Side-chain chemistry of a minibinder against a BP74 domain

How can two helices grip a surface where acidic side chains lie beside hydrophobic ones? Carboxylates need water or polar partners, while nonpolar groups favor burial. A 65-residue minibinder faces this problem on the BP74 N-terminal domain-containing protein from Gammaproteobacteria. Every verdict on binding here, like every structure, comes from prediction rather than measurement.

Target sequence: MKAKKMLLVALASAIAATSFSGITQAQTRYFSFVTPNATNSASTAFGPHEFVVAVNNPVLADQIASIIEGNTWHGDPVHIEGKIVRGRVAYNEEYPFHLNPDSLKLFSNNIEHCSATAFEVEEHLDLVGVPGSGFLQKGIWCPWDSRFVREIRYPYPAQ

Starting binder: NLTKEEKIEKLFKEFIQHYNKYLKKRDKILKTPAGKNPLMINSLKKMGERIIERAEFHLKKILKE

In silico complex, binder last:
């Protein structure tokens, strides 16, 4: 009888622990930005070719939201920087690469050779992160001609 | 809203502009000493392939509408 009661208490404690073990991490937020496109077309079939980033840091996500809302001051860092990862992800499906969500930061004045358009990154993707390649050889991308556009609802609502 | 046919036309125009810019870059590099380097030749080939893949991606989306 004692062993059965201790087993039931242990099972209940394990169930309660697993029931309360839900994720308490900040929710990932998604934002888009644009860079000049390779064609300089004023119009495309798909709009401005937005690039989407996943942002795990809630402070950074709030900062990007403020930039989009126009709540910035002179000298504020308003451009994205991050590490390029090869591979297509569902939230950024237009591009065969994405930014590491945990590598992101904002900048306002960066003199490193890390600026390129999203199309230029795509075109030279085999050179990115390759020592001596002469194109984003550290794998860091800092598009100086970038502009945040909007927050993305992802996963997308059901149709 | 644009029709499927109008979207395909705009896509083709964008692709042609993009691919012609690549061809000019490729032809210029191939005339330099770098154009004899096998790694550069492979990089130029991959660049052309990515431009085509981009157009195919967008075409696939239009055709699924």
């Amino acid at each position: 009888m004692k062993a059965k009661k201790m087993l039931l208490v242990a099972l209940a404690s394990a169930i309660a622990a697993t029931s309360f073990s839900g994720i308490t991490q900040a929710q990932t937020r998604y934002f888009s930005f644009v860079t000049p496109n390779a064609t300089n077309s004023a119009s495309t079939a798909f709009g401005p070719h937005e690039f989407v980033v996943a942002v795990n840091n809630p402070v950074l996500a709030d900062q990007i939201a403020s930039i989009i809302e126009g709540n910035t001051w002179h000298g504020d860092p308003v451009h994205i920087e991050g590490k390029i990862v090869r591979g297509r992800v569902a939230y950024n499906e237009e591009y065969p690469f994405h930014l590491n969500p945990d590598s992101l930061k904002l900048f306002s004045n960066n003199i490193e050779h890390c600026s390129a358009t999203a199309f230029e990154v795509e075109e030279h993707l085999d050179l990115v992160g390759v020592p001596g390649s002469g194109f984003l050889q550290k794998g860091i991308w800092c598009p100086w001609d970038s502009r945040f556009v909007r927050e993305i609802r992802y996963p997308y609502p059901a149709q | 809203n644009l029709t499927k046919e109008e979207k395909i036309e705009k896509l083709f125009k964008e692709f042609i502009q993009h691919y012609n810019k690549y061809l000019k870059k490729r032809d210029k590099i191939l005339k330099t000493p770098a154009g004899k380097n096998p790694l550069m030749i492979n990089s130029l080939k991959k660049m052309g392939e990515r431009i085509i893949e981009r157009a195919e991606f967008h075409l696939k989306k239009i055709l699924k509408e």

Each variant is built on and compared with the current lead, initially the starting binder. Residues belong to the binder unless marked as the target's.

Q: In helix 1, His18 hydrogen-bonds to target Glu123; in helix 2, His58 rests against target Phe46. What follows from p.His18Asn with p.His58Leu?

A: The variant underperforms badly in silico, with no reliable binding arrangement. Losing either ring could be responsible.

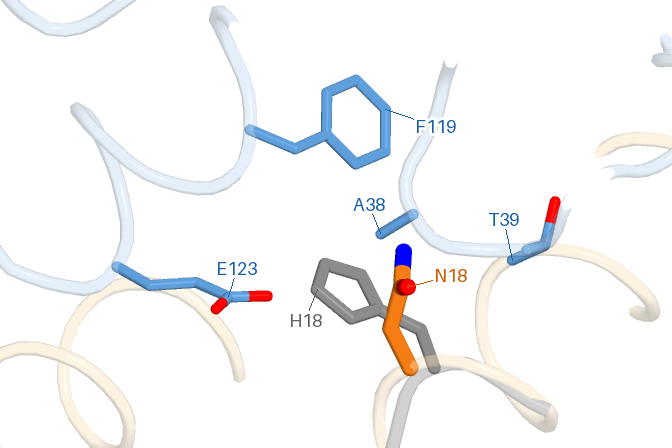
Mutation p.His18Asn overlaid on the earlier pose, with the old side chain gray, the new orange, and target residues, including Phe119 and Glu123, blue. Throughout, dashed lines are the polar contacts of just the one model drawn; the text counts only contacts that most of the models share.

Q: Asp27 in helix 1 has no stable target contact. How does p.Asp27Glu fare alongside p.His18Asp, which replaces the partner of target Glu123?

A: The pair is predicted to be strongly deleterious, and its placement is uncertain. Aspartate may be repelled by target Glu123.

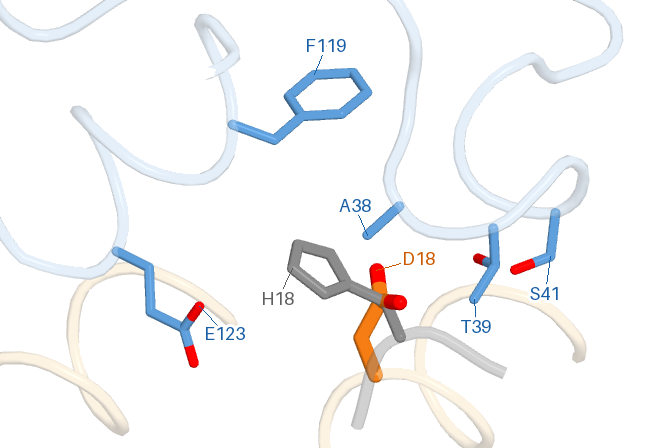
Mutation p.His18Asp with target Ser41, Phe119 and Glu123.

Q: Lys10 in helix 1 grazes target Thr44 and Ala45. What if p.Lys10Trp accompanies p.His18Lys, putting a positive charge near target Glu123?

A: This variant underperforms in silico. Trp10 only brushes target Phe46 and Lys18 finds no lasting partner, although Arg54 gains a hydrogen bond to the backbone of target Glu94. Complementary charge alone seems insufficient at position 18.

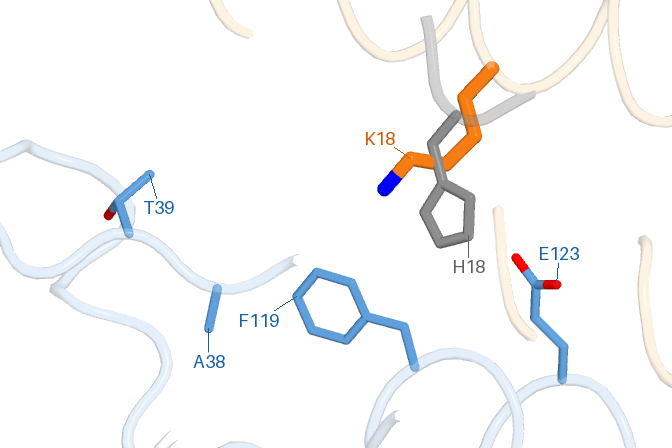
Mutation p.His18Lys with target Thr39, Phe119 and Glu123.

Q: Met47 in helix 2 lies against target Glu123 and His124, sharing the former with His18. What do p.His18Asp and p.Met47His do?

A: They are predicted to be deleterious. Asp18 hydrogen-bonds to target Asn40, and His47 retains only target Glu123. The new bond apparently cannot offset what is lost.

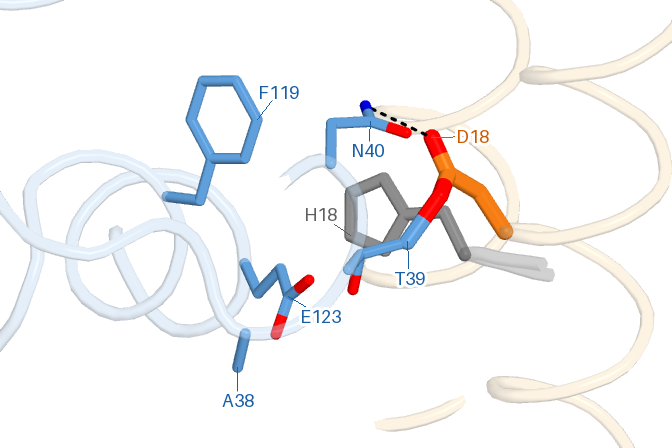
Mutation p.His18Asp with target Asn40, Phe119 and Glu123.

Q: Arg54 in helix 2 forms salt bridges with target Glu94 and Glu122 and touches target Phe119. How does p.Arg54Ala fare with p.Met47Trp, beside target Glu123 and His124?

A: In silico, it underperforms by a wide margin, yielding no dependable complex. Alanine cannot bridge the acids, a plausible cause, though tryptophan's bulk may contribute.

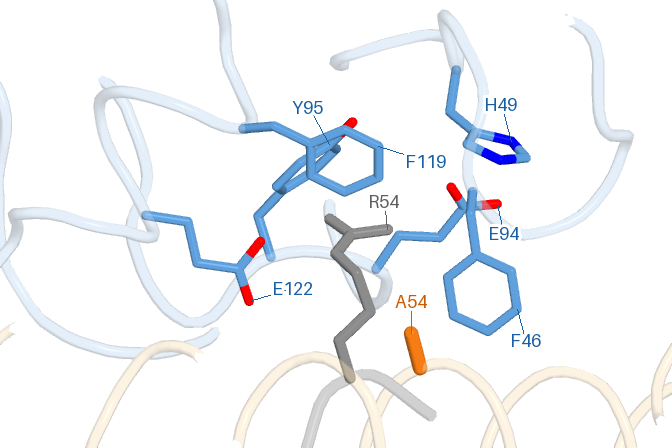
Mutation p.Arg54Ala with target Glu94, Phe119 and Glu122.

Q: In helix 2, Arg50 contacts the target's Glu122 and Leu125, hydrogen-bonds to its Glu123 backbone and forms a salt bridge with its Asp126. Phe57 leans on target Glu93 and Glu94. What about p.Arg50Tyr with p.Phe57His?

A: A strongly deleterious effect is predicted, and the binder cannot be placed with confidence. Removing a positive charge from this acidic patch may be part of the cost.

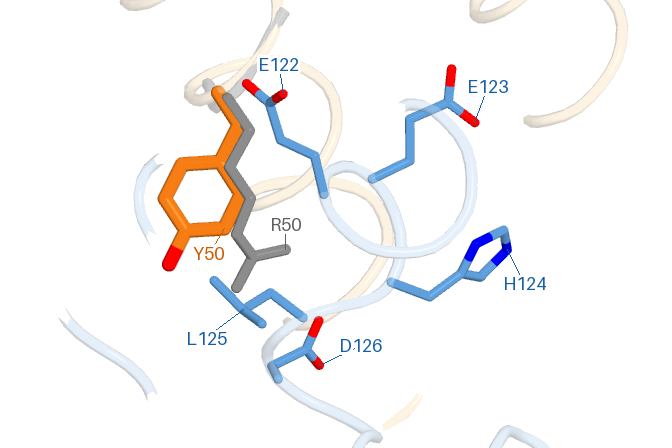
Mutation p.Arg50Tyr overlaid on the earlier pose, with target Glu122 through Asp126.

Q: Gln17 in helix 1 lacks a consistent target partner, whereas Arg54 bridges target Glu94 and Glu122. How do p.Gln17Leu and p.Arg54Met perform?

A: They underperform severely in silico, leaving no trustworthy contacts to inspect. Methionine offers length without charge, which suggests that nonpolar reach is not enough here.

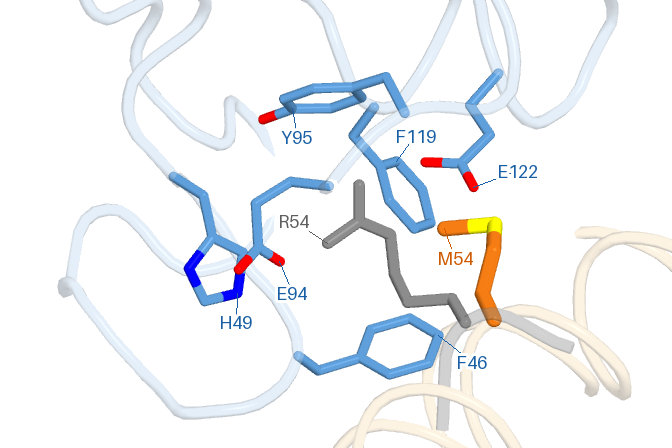
Mutation p.Arg54Met with target Glu94, Phe119 and Glu122.

Q: In helix 1, Glu14 skims target Thr44 and Lys25 forms a salt bridge with target Glu123. What comes of p.Glu14Arg with p.Lys25Gln?

A: The combination is predicted to be deleterious. Arg14 and Gln25 make only glancing contact with target Asn40 and His124, respectively, so neither seems to find a useful new partner.

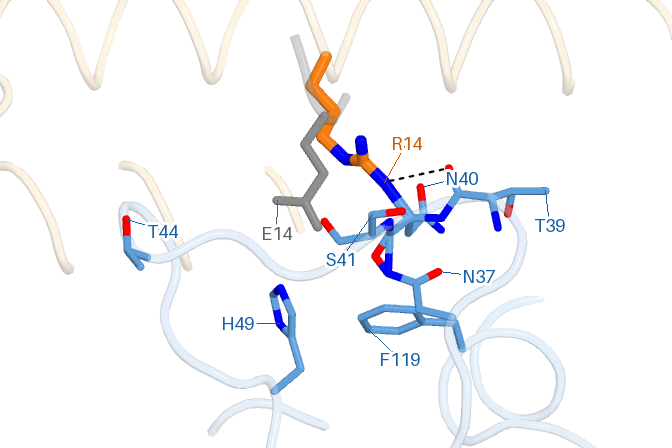
Mutation p.Glu14Arg with target Asn40 and Thr44.

Q: In helix 2, Ser43 meets target Leu127, and Met47 meets target Glu123 and His124. What is the effect of p.Ser43Ile with p.Met47Tyr?

A: The variant underperforms in silico. Ile43 keeps target Leu127, Tyr47 keeps only target Glu123, and Glu53 gains a salt bridge with target Arg88. A rigid ring may fit position 47 less well than flexible methionine.

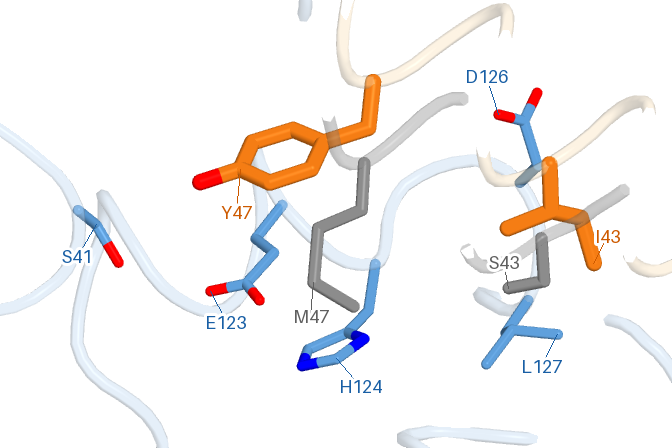
Mutations p.Met47Tyr and p.Ser43Ile with target Glu123, His124 and Leu127.

Q: His18 bonds to target Glu123, and Arg54 to target Glu94 and Glu122. How does p.His18Tyr with p.Arg54Met compare?

A: It is predicted to be highly deleterious, with no credible docking. Other variants lacking Arg54 behave likewise, so this says little about tyrosine itself.

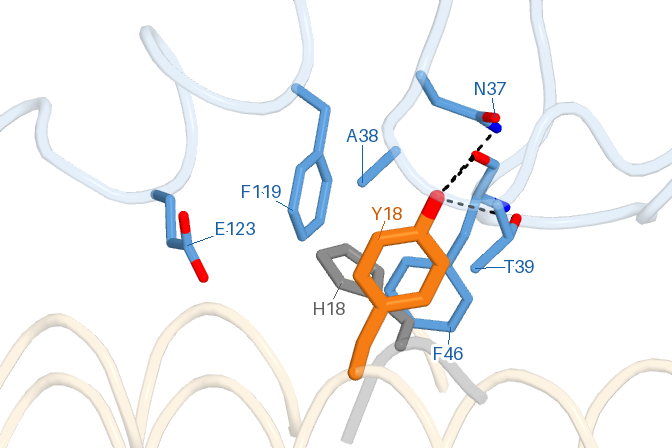
Mutation p.His18Tyr with target Phe46, Phe119 and Glu123.

Q: Ile51 in helix 2 makes no persistent target contact. What happens when p.Ile51Leu joins p.His18Trp, again replacing the partner of target Glu123?

A: The variant outperforms the starting binder in silico and becomes the current lead, carrying both mutations forward. Trp18 gives up the hydrogen bond, but it and Leu51 both settle against target Phe46 and Phe119. Target Phe46 also gains Glu14, Phe15 and Arg54 as neighbors while losing Ile62. Burying the two target rings probably explains the gain, though neither mutation can be credited alone.

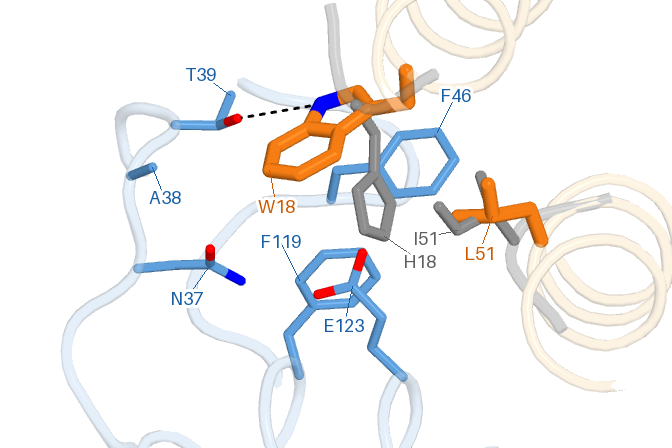
Mutations p.His18Trp and p.Ile51Leu with target Phe46, Phe119 and Glu123.

Q: Met47 adjoins target Glu123 and His124, and Phe57 covers target Glu93 and Glu94. What do p.Met47Val and p.Phe57Leu bring?

A: They fall far short of the current lead in silico, with no well-defined binding mode. Both replacements are hydrophobic but smaller, so reach and shape may matter.

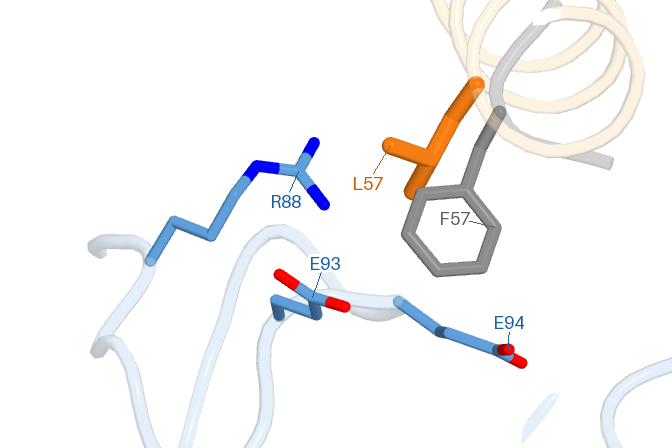
Mutation p.Phe57Leu with target Arg88, Glu93 and Glu94.

Q: Leu51 contacts target Phe46 and Phe119. How does the reversion p.Leu51Ile fare with p.Phe57Trp, which enlarges the ring over target Glu93 and Glu94?

A: The pair is predicted to be deleterious. Trp57 adds target Arg88, but Ile51 leaves the phenylalanines for target Glu123, and Arg50 loses its packing against target Glu122. Isoleucine, branching nearer the backbone, may fill the aromatic patch less well.

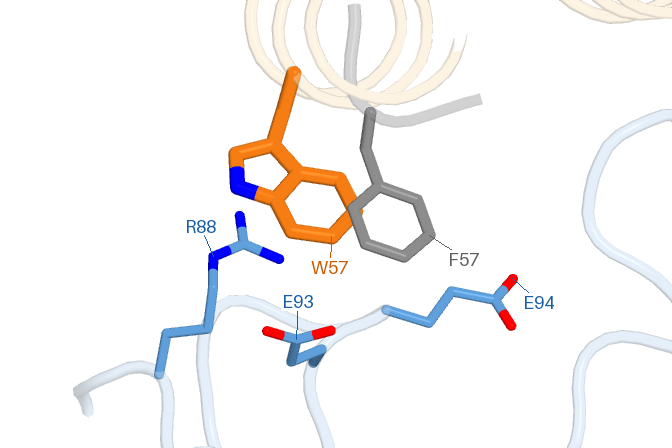
Mutation p.Phe57Trp with target Arg88, Glu93 and Glu94.

Q: Trp18 sits against target Phe46 and Phe119, and Ser43 against target Leu127. What results from p.Trp18Tyr with p.Ser43His?

A: Together they are predicted to be beneficial, and this variant becomes the current lead. Tyr18 keeps both phenylalanines, while His43 touches target His124, Asp126 and Leu127 and hydrogen-bonds to that aspartate. Target Glu94 gains a backbone hydrogen bond from Arg54 and a salt bridge from Lys61. However, Lys25 loses its bridge to target Glu123, and Arg50 its contacts with target Glu122. Histidine's broader reach may help, but its effect is not isolated.

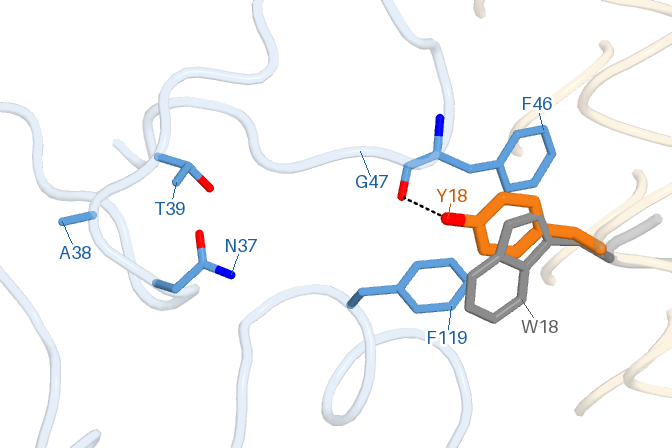
Mutation p.Trp18Tyr with target Phe46, Gly47 and Phe119.

Q: Arg50 now lies along target Glu123 and Leu125, and Phe57 along target Arg88, Glu93 and Glu94. What about p.Arg50Leu with p.Phe57Asn?

A: This variant greatly underperforms in silico, and its position on the target is unresolved. No contacts are available to explain this, though both side chains shrink and a positive charge disappears.

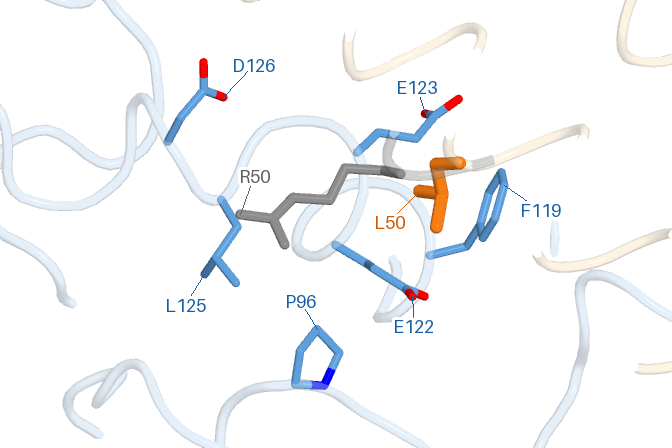
Mutation p.Arg50Leu with target Glu123, Leu125 and Asp126.

Q: In helix 2, Met40 has no regular target partner, while His58 touches target Ala45 and hydrogen-bonds to target Glu94. How do p.Met40Ile and p.His58Phe perform?

A: They are predicted to be strongly deleterious. Ile40 remains unengaged, and Phe58 meets target Ala45, His49 and Glu94 without the hydrogen bond. Arg54 loses its salt bridge to target Glu94, and Glu14 loses target Ala45 and a hydrogen bond to the target Phe46 backbone. A nonpolar ring probably unsettles this polar network.

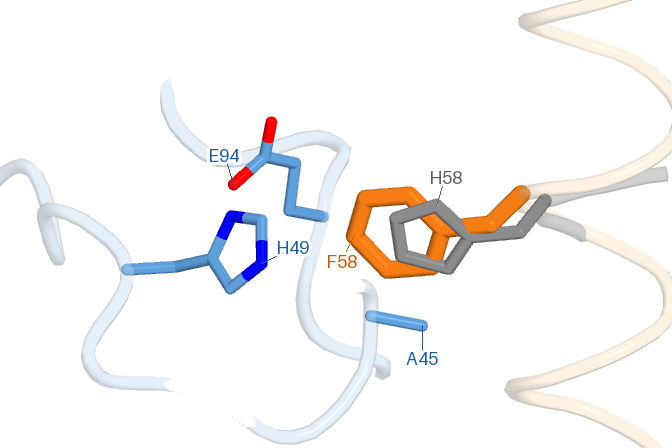
Mutation p.His58Phe with target Ala45, His49 and Glu94.

The best design overall carries p.His18Tyr, p.Ser43His and p.Ile51Leu. It far outperforms the starting binder in silico, with a confidently predicted interface.

Final sequence: NLTKEEKIEKLFKEFIQYYNKYLKKRDKILKTPAGKNPLMINHLKKMGERLIERAEFHLKKILKE

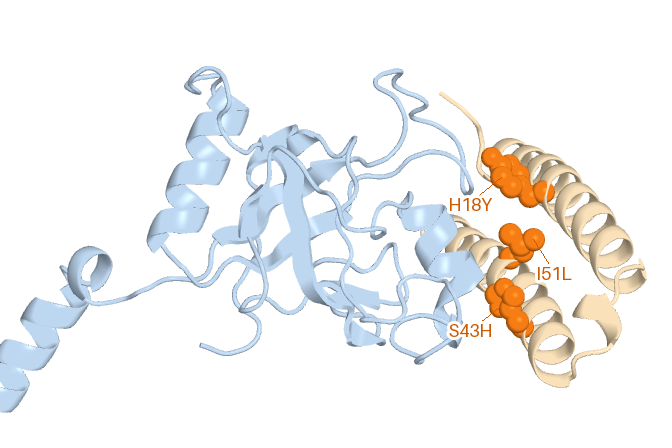
The final complex, with the target pale blue, the binder pale orange and side chains that differ from the start as orange spheres.

The predictions favor a binder that covers target Phe46 and Phe119 with a large aromatic at position 18 and leucine at 51, supported by Phe15. Around that patch they favor polar partners: Arg54 bridging target Glu94 and Glu122, His58 and Lys61 engaging target Glu94, His43 bonding to target Asp126, and Glu14 bonding to the target loop from Thr44 to Phe46. Flexible Met47, long, cationic Arg50 and aromatic Phe57 complete the packing.

Because the mutations come in pairs, individual preferences remain inferences. Within that limit, the predictions argue against charged or small polar residues at 18, uncharged ones at 50 or 54, nonpolar ones at 58, and changes of size or shape at 47 and 57.